Scientist: A tryptophan sits on a loop of this target, a cupin domain-containing protein from Hyphobacterium, facing a helical minibinder of 89 residues.

The target is: MKTKVSITEKHALFDERWSPKIIAGLDNYDVKIAKVEGEFVWHKHDDEDEFFLVTKGRLRLELEARDDVVLDEGEIYVVPAGLQHRPVALPYAEIMMIERRGVVNTGDAGHERAVIAKRL

The starting binder is: MEEAIKELERKFLEAVGGMPEEQKELMLEALGNYLAFIDKNSENPELTRAAILQFFLNSARSIRTLEQAEKFAAFAKGNLEFAKKRANQ

Modelled complex:
Amino acid sequence: MKTKVSITEKHALFDERWSPKIIAGLDNYDVKIAKVEGEFVWHKHDDEDEFFLVTKGRLRLELEARDDVVLDEGEIYVVPAGLQHRPVALPYAEIMMIERRGVVNTGDAGHERAVIAKRL
Amino acid sequence: MEEAIKELERKFLEAVGGMPEEQKELMLEALGNYLAFIDKNSENPELTRAAILQFFLNSARSIRTLEQAEKFAAFAKGNLEFAKKRANQ
């Protein structure tokens, strides 16, 4: 059964940076939150779009062959499947992501789905 | 920051220490390559090291099979190759 979730209360449960936590499910997608600081690594997801929402602070999404996208609190961006990107917190952000639940594709390169997130 | 990085390194080594040897080797090689790149190419290597260590730690805690370790290592290698190419432009 799905229940109301407080993003603020869930953020109080962890301190790790760059460690997404699942806070809800939506069909075959996981709704995740993370605390982020500094810069991450370039990466892409071959078979899925990746949704970003900033709930606190500011995030820059560096994109392959496109202008950077800067997200302030309350703003979203969807990185299309196959597009290399690098998230950079400016200097700290709390974000929400929506991604397909741990689907493993055994066909082509770039198949690793990100870290299996801990459910809160 | 230095203490946070040391703690993340300790946790990662603990997480991979329980893995079968093939899985452990894949994880250590992938991390070592990333850290060498970050140390040479990042404007803020301490924060980026912390981010990468946390990512690898989460991965190590979630990996249960050789297939999963191989997929993660390939993912990490592909992303690192892209980052190296971009740094050389």
């Amino acid at each position: 059964m799905k229940t109301k979730v407080s993003i603020t209360e869930k953020h109080a449960l962890f301190d790790e940076r760059w460690s997404p936590k699942i806070i809800a499910g939506l069909d075959n997608y996981d709704v995740k939150i993370a605390k982020v600081e500094g810069e991450f690594v370039w990466h892409k997801h071959d078979d899925e779009d990746e949704f970003f929402l900033v709930t606190k602070g500011r995030l820059r999404l560096e994109l392959e062959a496109r202008d950077d996208v800067v997200l302030d609190e309350g703003e979203i961006y969807v990185v299309p499947a196959g597009l290399q990107h690098r998230p950079v917190a400016l200097p700290y952000a709390e974000i929400m992501m929506i991604e397909r639940r741990g689907v493993v594709n055994t066909g082509d390169a770039g198949h690793e789905r990100a870290v299996i997130a801990k459910r809160l | 920051m230095e203490e946070a990085i040391k703690e993340l390194e300790r946790k990662f080594l603990e997480a991979v220490g329980g893995m079968p040897e093939e899985q452990k080797e894949l994880m250590l090689e992938a991390l070592g390559n990333y850290l060498a790149f970050i140390d040479k190419n990042s404007e803020n290597p301490e924060l980026t090291r912390a981010a990468i260590l946390q990512f690898f730690l989460n991965s190590a805690r979630s990996i249960r099979t050789l297939e999963q370790a191989e997929k993660f290592a390939a993912f990490a290698k592909g992303n690192l190759e892209f980052a190296k190419k971009r740094a050389n432009q």

Colleague: That is the target's W42. The structures and effects we discuss all come from computational predictions of the interface, not from measurements. Each mutant is compared with the template, the best design so far.

Scientist: Does S62M push the binder's affinity up or down?

Colleague: Neither, the prediction suggests. Serine and methionine both rest against the target's I116 from helix 3, so the longer, greasier side chain seems to add little. S62 stays.

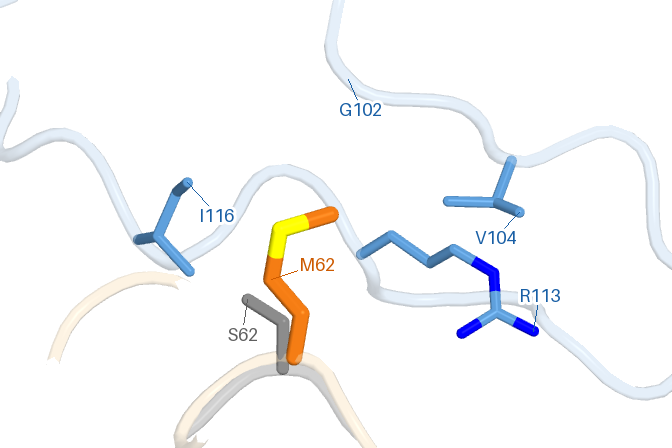
S62M near target R113 and I116, with the old binder laid onto the new pose, the old side chain gray, the new one orange and target residues blue. In every panel, a dashed line is a polar contact in that particular model; the text follows the consensus of the predictions, so the two can differ.

Scientist: Does R86Y weaken or strengthen the grip?

Colleague: It greatly weakens the predicted grip. The binder's R86, on helix 4, lies against the target's W42, whereas the mutant cannot be placed reliably. Arginine's positive charge can interact favorably with an aromatic face, which tyrosine may fail to replace.

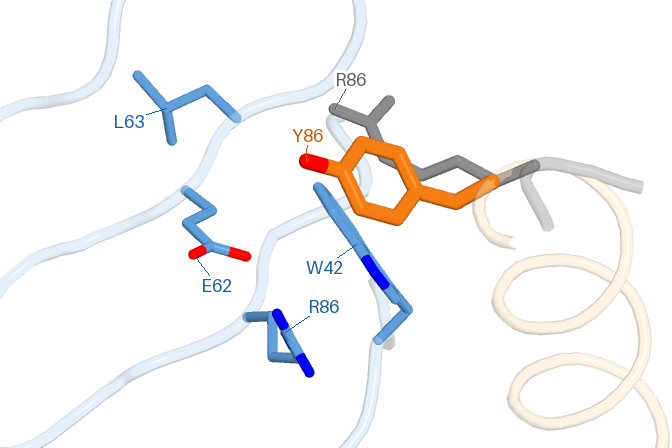
R86Y laid onto the earlier pose, near target W42, E62 and L63.

Scientist: Is N79Y better, worse or a tie?

Colleague: Far worse, as modelled. N79, also on helix 4, nestles against the target's W42 and H43. Tyrosine leaves the docking uncertain, perhaps because its ring is too bulky there.

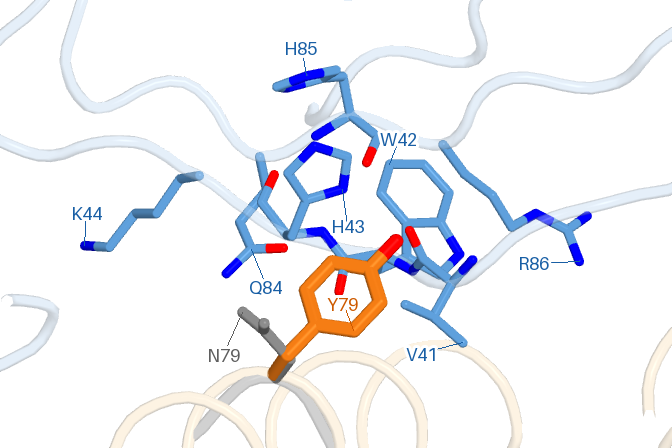
N79Y laid onto the earlier pose, near target W42, H43 and Q84.

Scientist: Weaker or stronger with F82E?

Colleague: Much weaker, by prediction. F82 reaches from helix 4 to the target's W42, E64 and Q84. Glutamate removes the ring and would bring a negative charge near E64, which may be why no dependable arrangement emerges.

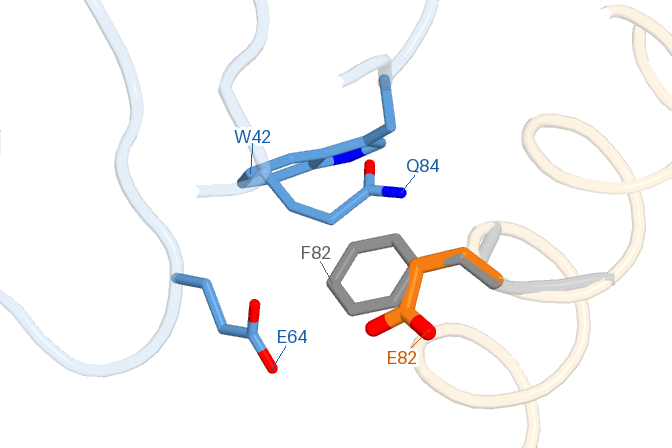
F82E laid onto the earlier pose, near target W42, E64 and Q84.

Scientist: Would the binder hold more firmly with Q54R?

Colleague: No, about as firmly in the model. Q54, on helix 3, touches the target's E16 and S19; arginine instead hydrogen-bonds to the backbone of target R17, and the binder shifts. Gains include a salt bridge from binder E43 to target R60, but binder I52 leaves target V41, and binder F75 and N79 leave target H43. These apparently cancel, so the starting design remains the template.

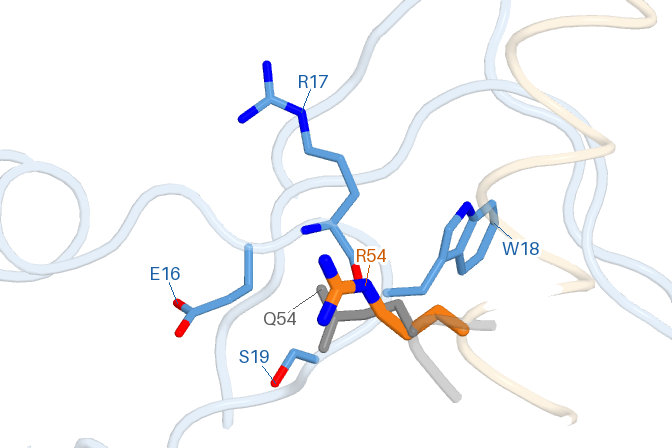
Q54R beside target E16, R17, W18 and S19.

Scientist: Does F75S move affinity up or down?

Colleague: Up, in the prediction. F75, on helix 4, leans on the target's H43 and E112, while serine only grazes its T106 and D108. Binder A83 also comes against the target's W42. Removing a large ring from these polar surroundings may let the helix settle better. F75S enters the template.

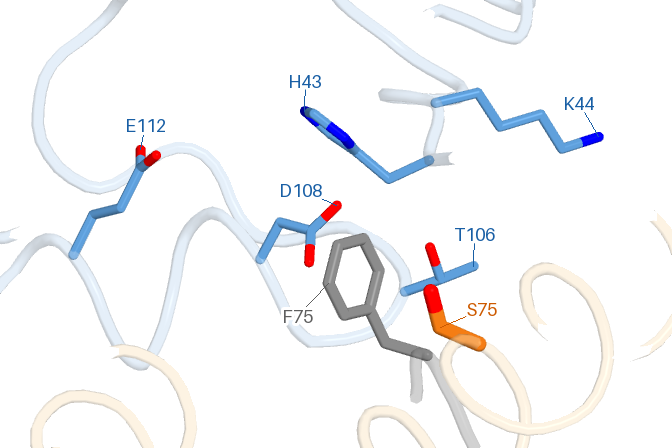
F75S among target H43, T106, D108 and E112.

Scientist: Does R86L loosen or tighten the hold?

Colleague: It sharply loosens the predicted hold. Arginine's contact with the target's W42 gives way to an uncertain placement. Leucine is hydrophobic but shorter and uncharged, so a greasy surface alone seems insufficient.

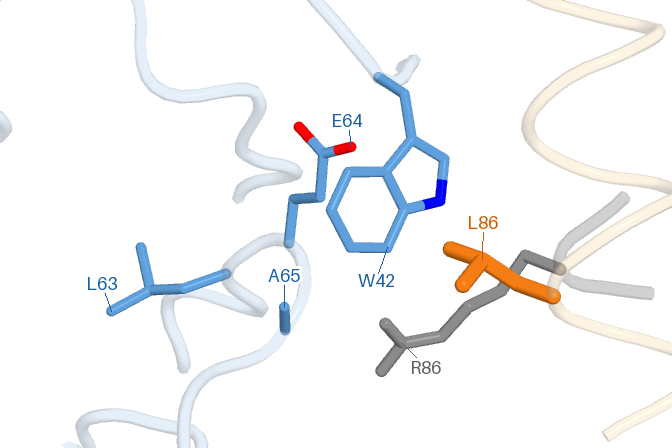
R86L near target W42, L63 and E64.

Scientist: Better, worse or a tie for A76V?

Colleague: A computed tie. Neither alanine nor valine at this helix 4 position keeps steady contact with the target. Binder E43 is no longer close to the like-charged target E39, with no evident benefit. A76 stays.

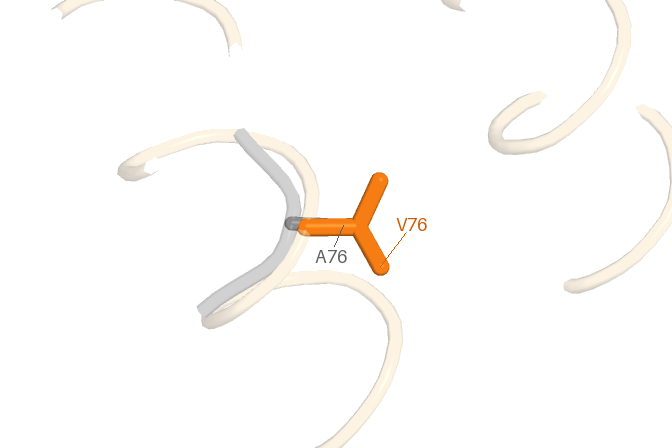
A76V, with no target residue close enough to draw.

Scientist: Is the binder with R86N weaker or stronger?

Colleague: Predicted to be far weaker. Arginine's contact with the target's W42 again gives way to unreliable docking. With aromatic, aliphatic and small polar replacements all faring badly, I infer that its reach, its charge or both matter.

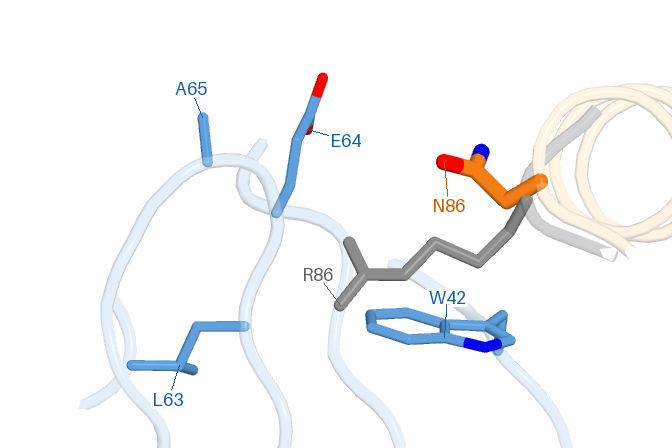
R86N laid onto the earlier pose, near target W42, L63 and E64.

Scientist: Would F72N give a firmer hold?

Colleague: No, a far less firm one is expected. F72, on helix 4, merely brushes the target's T106, yet the asparagine mutant has no trustworthy placement. So faint a contact doesn't explain this; the ring may support the binder's own fold.

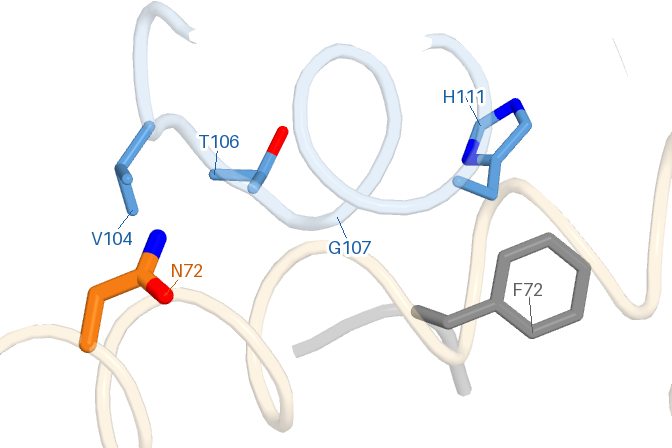
F72N laid onto the earlier pose, near target V104, T106 and H111.

Scientist: Which way does F72W push affinity?

Colleague: Down in the model, though less drastically. Tryptophan loses the light touch on the target's T106 and makes no steady contact instead. Phenylalanine's size may matter along with its aromatic character, so F72 stays.

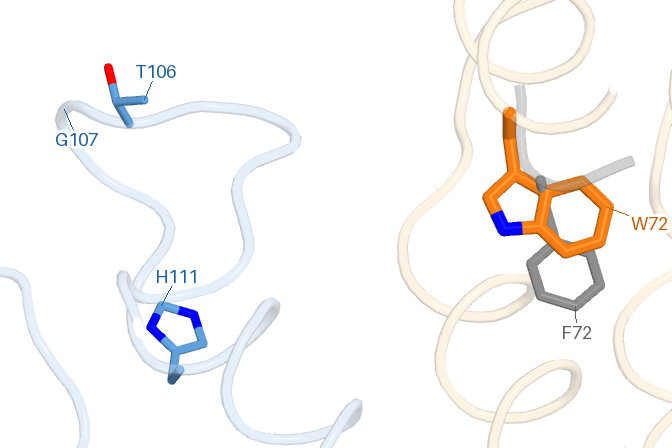
F72W near target T106, G107 and H111.

Scientist: Does K71Y weaken or strengthen the grip?

Colleague: It strengthens the predicted grip. K71, on helix 4, has no lasting target contact, whereas tyrosine lies against the target's H111 and R113, both plausible partners for a ring. Binder Q68 also meets target A114. Binder E43 parts from target E39, but that happens in the A76V tie too. The template becomes F75S+K71Y.

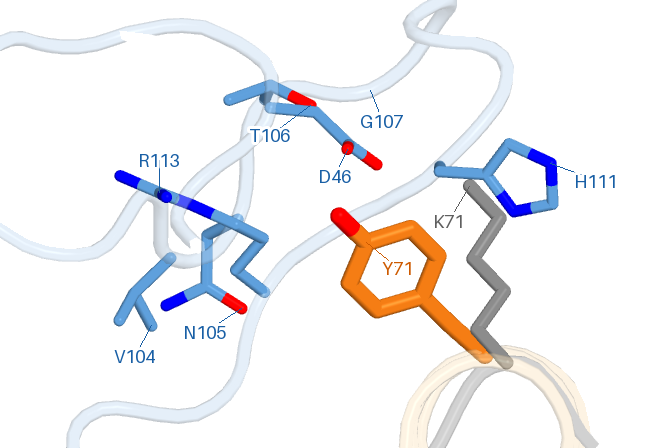
K71Y near target T106, H111 and R113.

Scientist: How would you tag Y34T: better, worse or a tie?

Colleague: Worse, as computed. Y34 extends from helix 2 to the target's V41, and threonine seems too short to keep that contact. Binder I38 meets V41 instead, but binder S62 and Q68 lose the target's A114. Y34 stays.

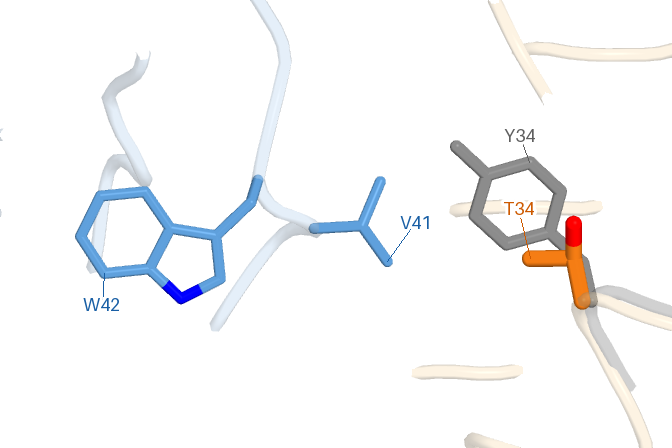
Y34T near target V41 and W42.

Scientist: Weaker or stronger with F82L?

Colleague: Far weaker, the model says. Phenylalanine's fit against the target's W42, E64 and Q84 gives way to doubtful docking. Leucine is uncharged, so repulsion cannot explain both substitutions here; the broad, flat ring is probably what counts.

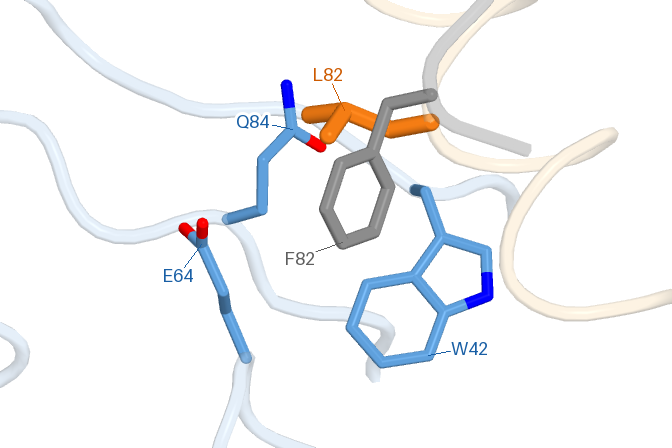
F82L laid onto the earlier pose, near target W42, E64 and Q84.

Scientist: Had the binder carried N58D, would it hold more firmly?

Colleague: Yes, it is predicted to. Both side chains hydrogen-bond from helix 3 to the target's S19, and binder S62 loses target A114, so the contacts alone don't explain the gain. A charged carboxylate may accept that hydrogen bond more strongly. N58D joins the template.

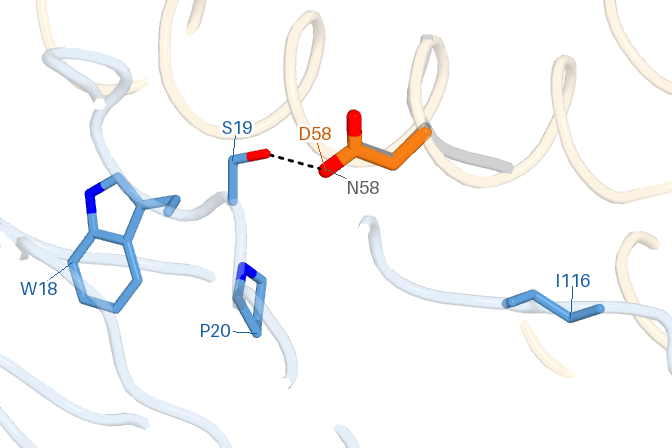
N58D near target W18, S19 and I116.

Scientist: Does N79E send affinity up or down?

Colleague: Steeply down, in the prediction. In this template, N79 touches the target's H43 and hydrogen-bonds to its Q84; with glutamate, the binder's position becomes uncertain. Like tyrosine, glutamate is larger than asparagine and lacks its amide, so a compact amide may fit best.

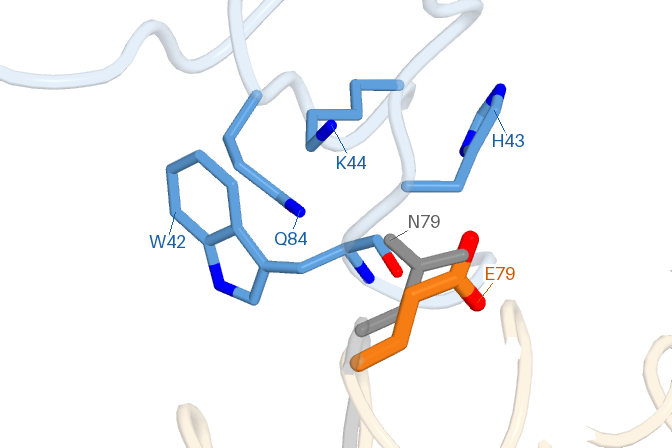
N79E laid onto the earlier pose, near target W42, H43 and Q84.

Scientist: Which design comes out best overall?

Colleague: F75S+K71Y+N58D, predicted to be far better than the start, with a confidently modelled interface. Y71's contacts don't persist in that final model, though, so the reason for its benefit remains tentative.

Its sequence is: MEEAIKELERKFLEAVGGMPEEQKELMLEALGNYLAFIDKNSENPELTRAAILQFFLDSARSIRTLEQAEYFAASAKGNLEFAKKRANQ

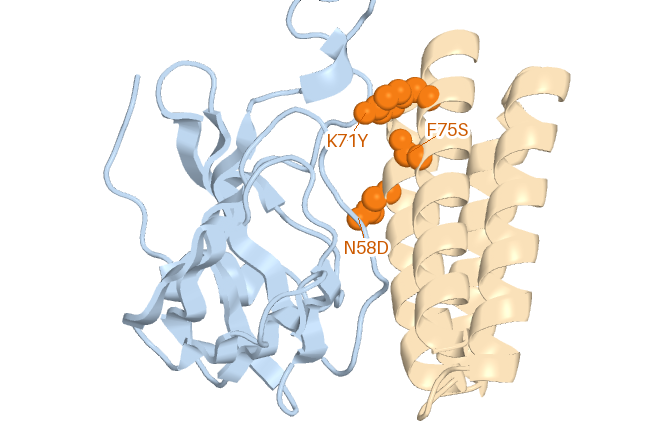
The final complex, with the target pale blue, the binder pale orange and side chains that differ from the start as orange spheres.

Scientist: What does this target want from a binder?

Colleague: The predictions favor a close fit of helix 4 around the target's W42, H43 and Q84: a compact amide at binder position 79, an aromatic ring at 82 and a long, positive side chain at 86. Every substitution tried at those positions severely hurts predicted binding.

They also favor binder Y34 over threonine against target V41, aspartate at 58 facing target S19, tyrosine at 71, a small serine at 75 and phenylalanine at 72. In the final model, binder S42 and T48 hydrogen-bond to target E39, while binder A51, I52 and F55 cover target W18, V41 and F40, respectively, although those binder positions go untested.

Avoid enlarging N79, stripping the ring from F82, replacing R86 with the neutral residues tried, or assuming that a residue such as F72 is free to change because it makes little contact. The larger side chains tried at 54, 62 and 76 bring no predicted gain.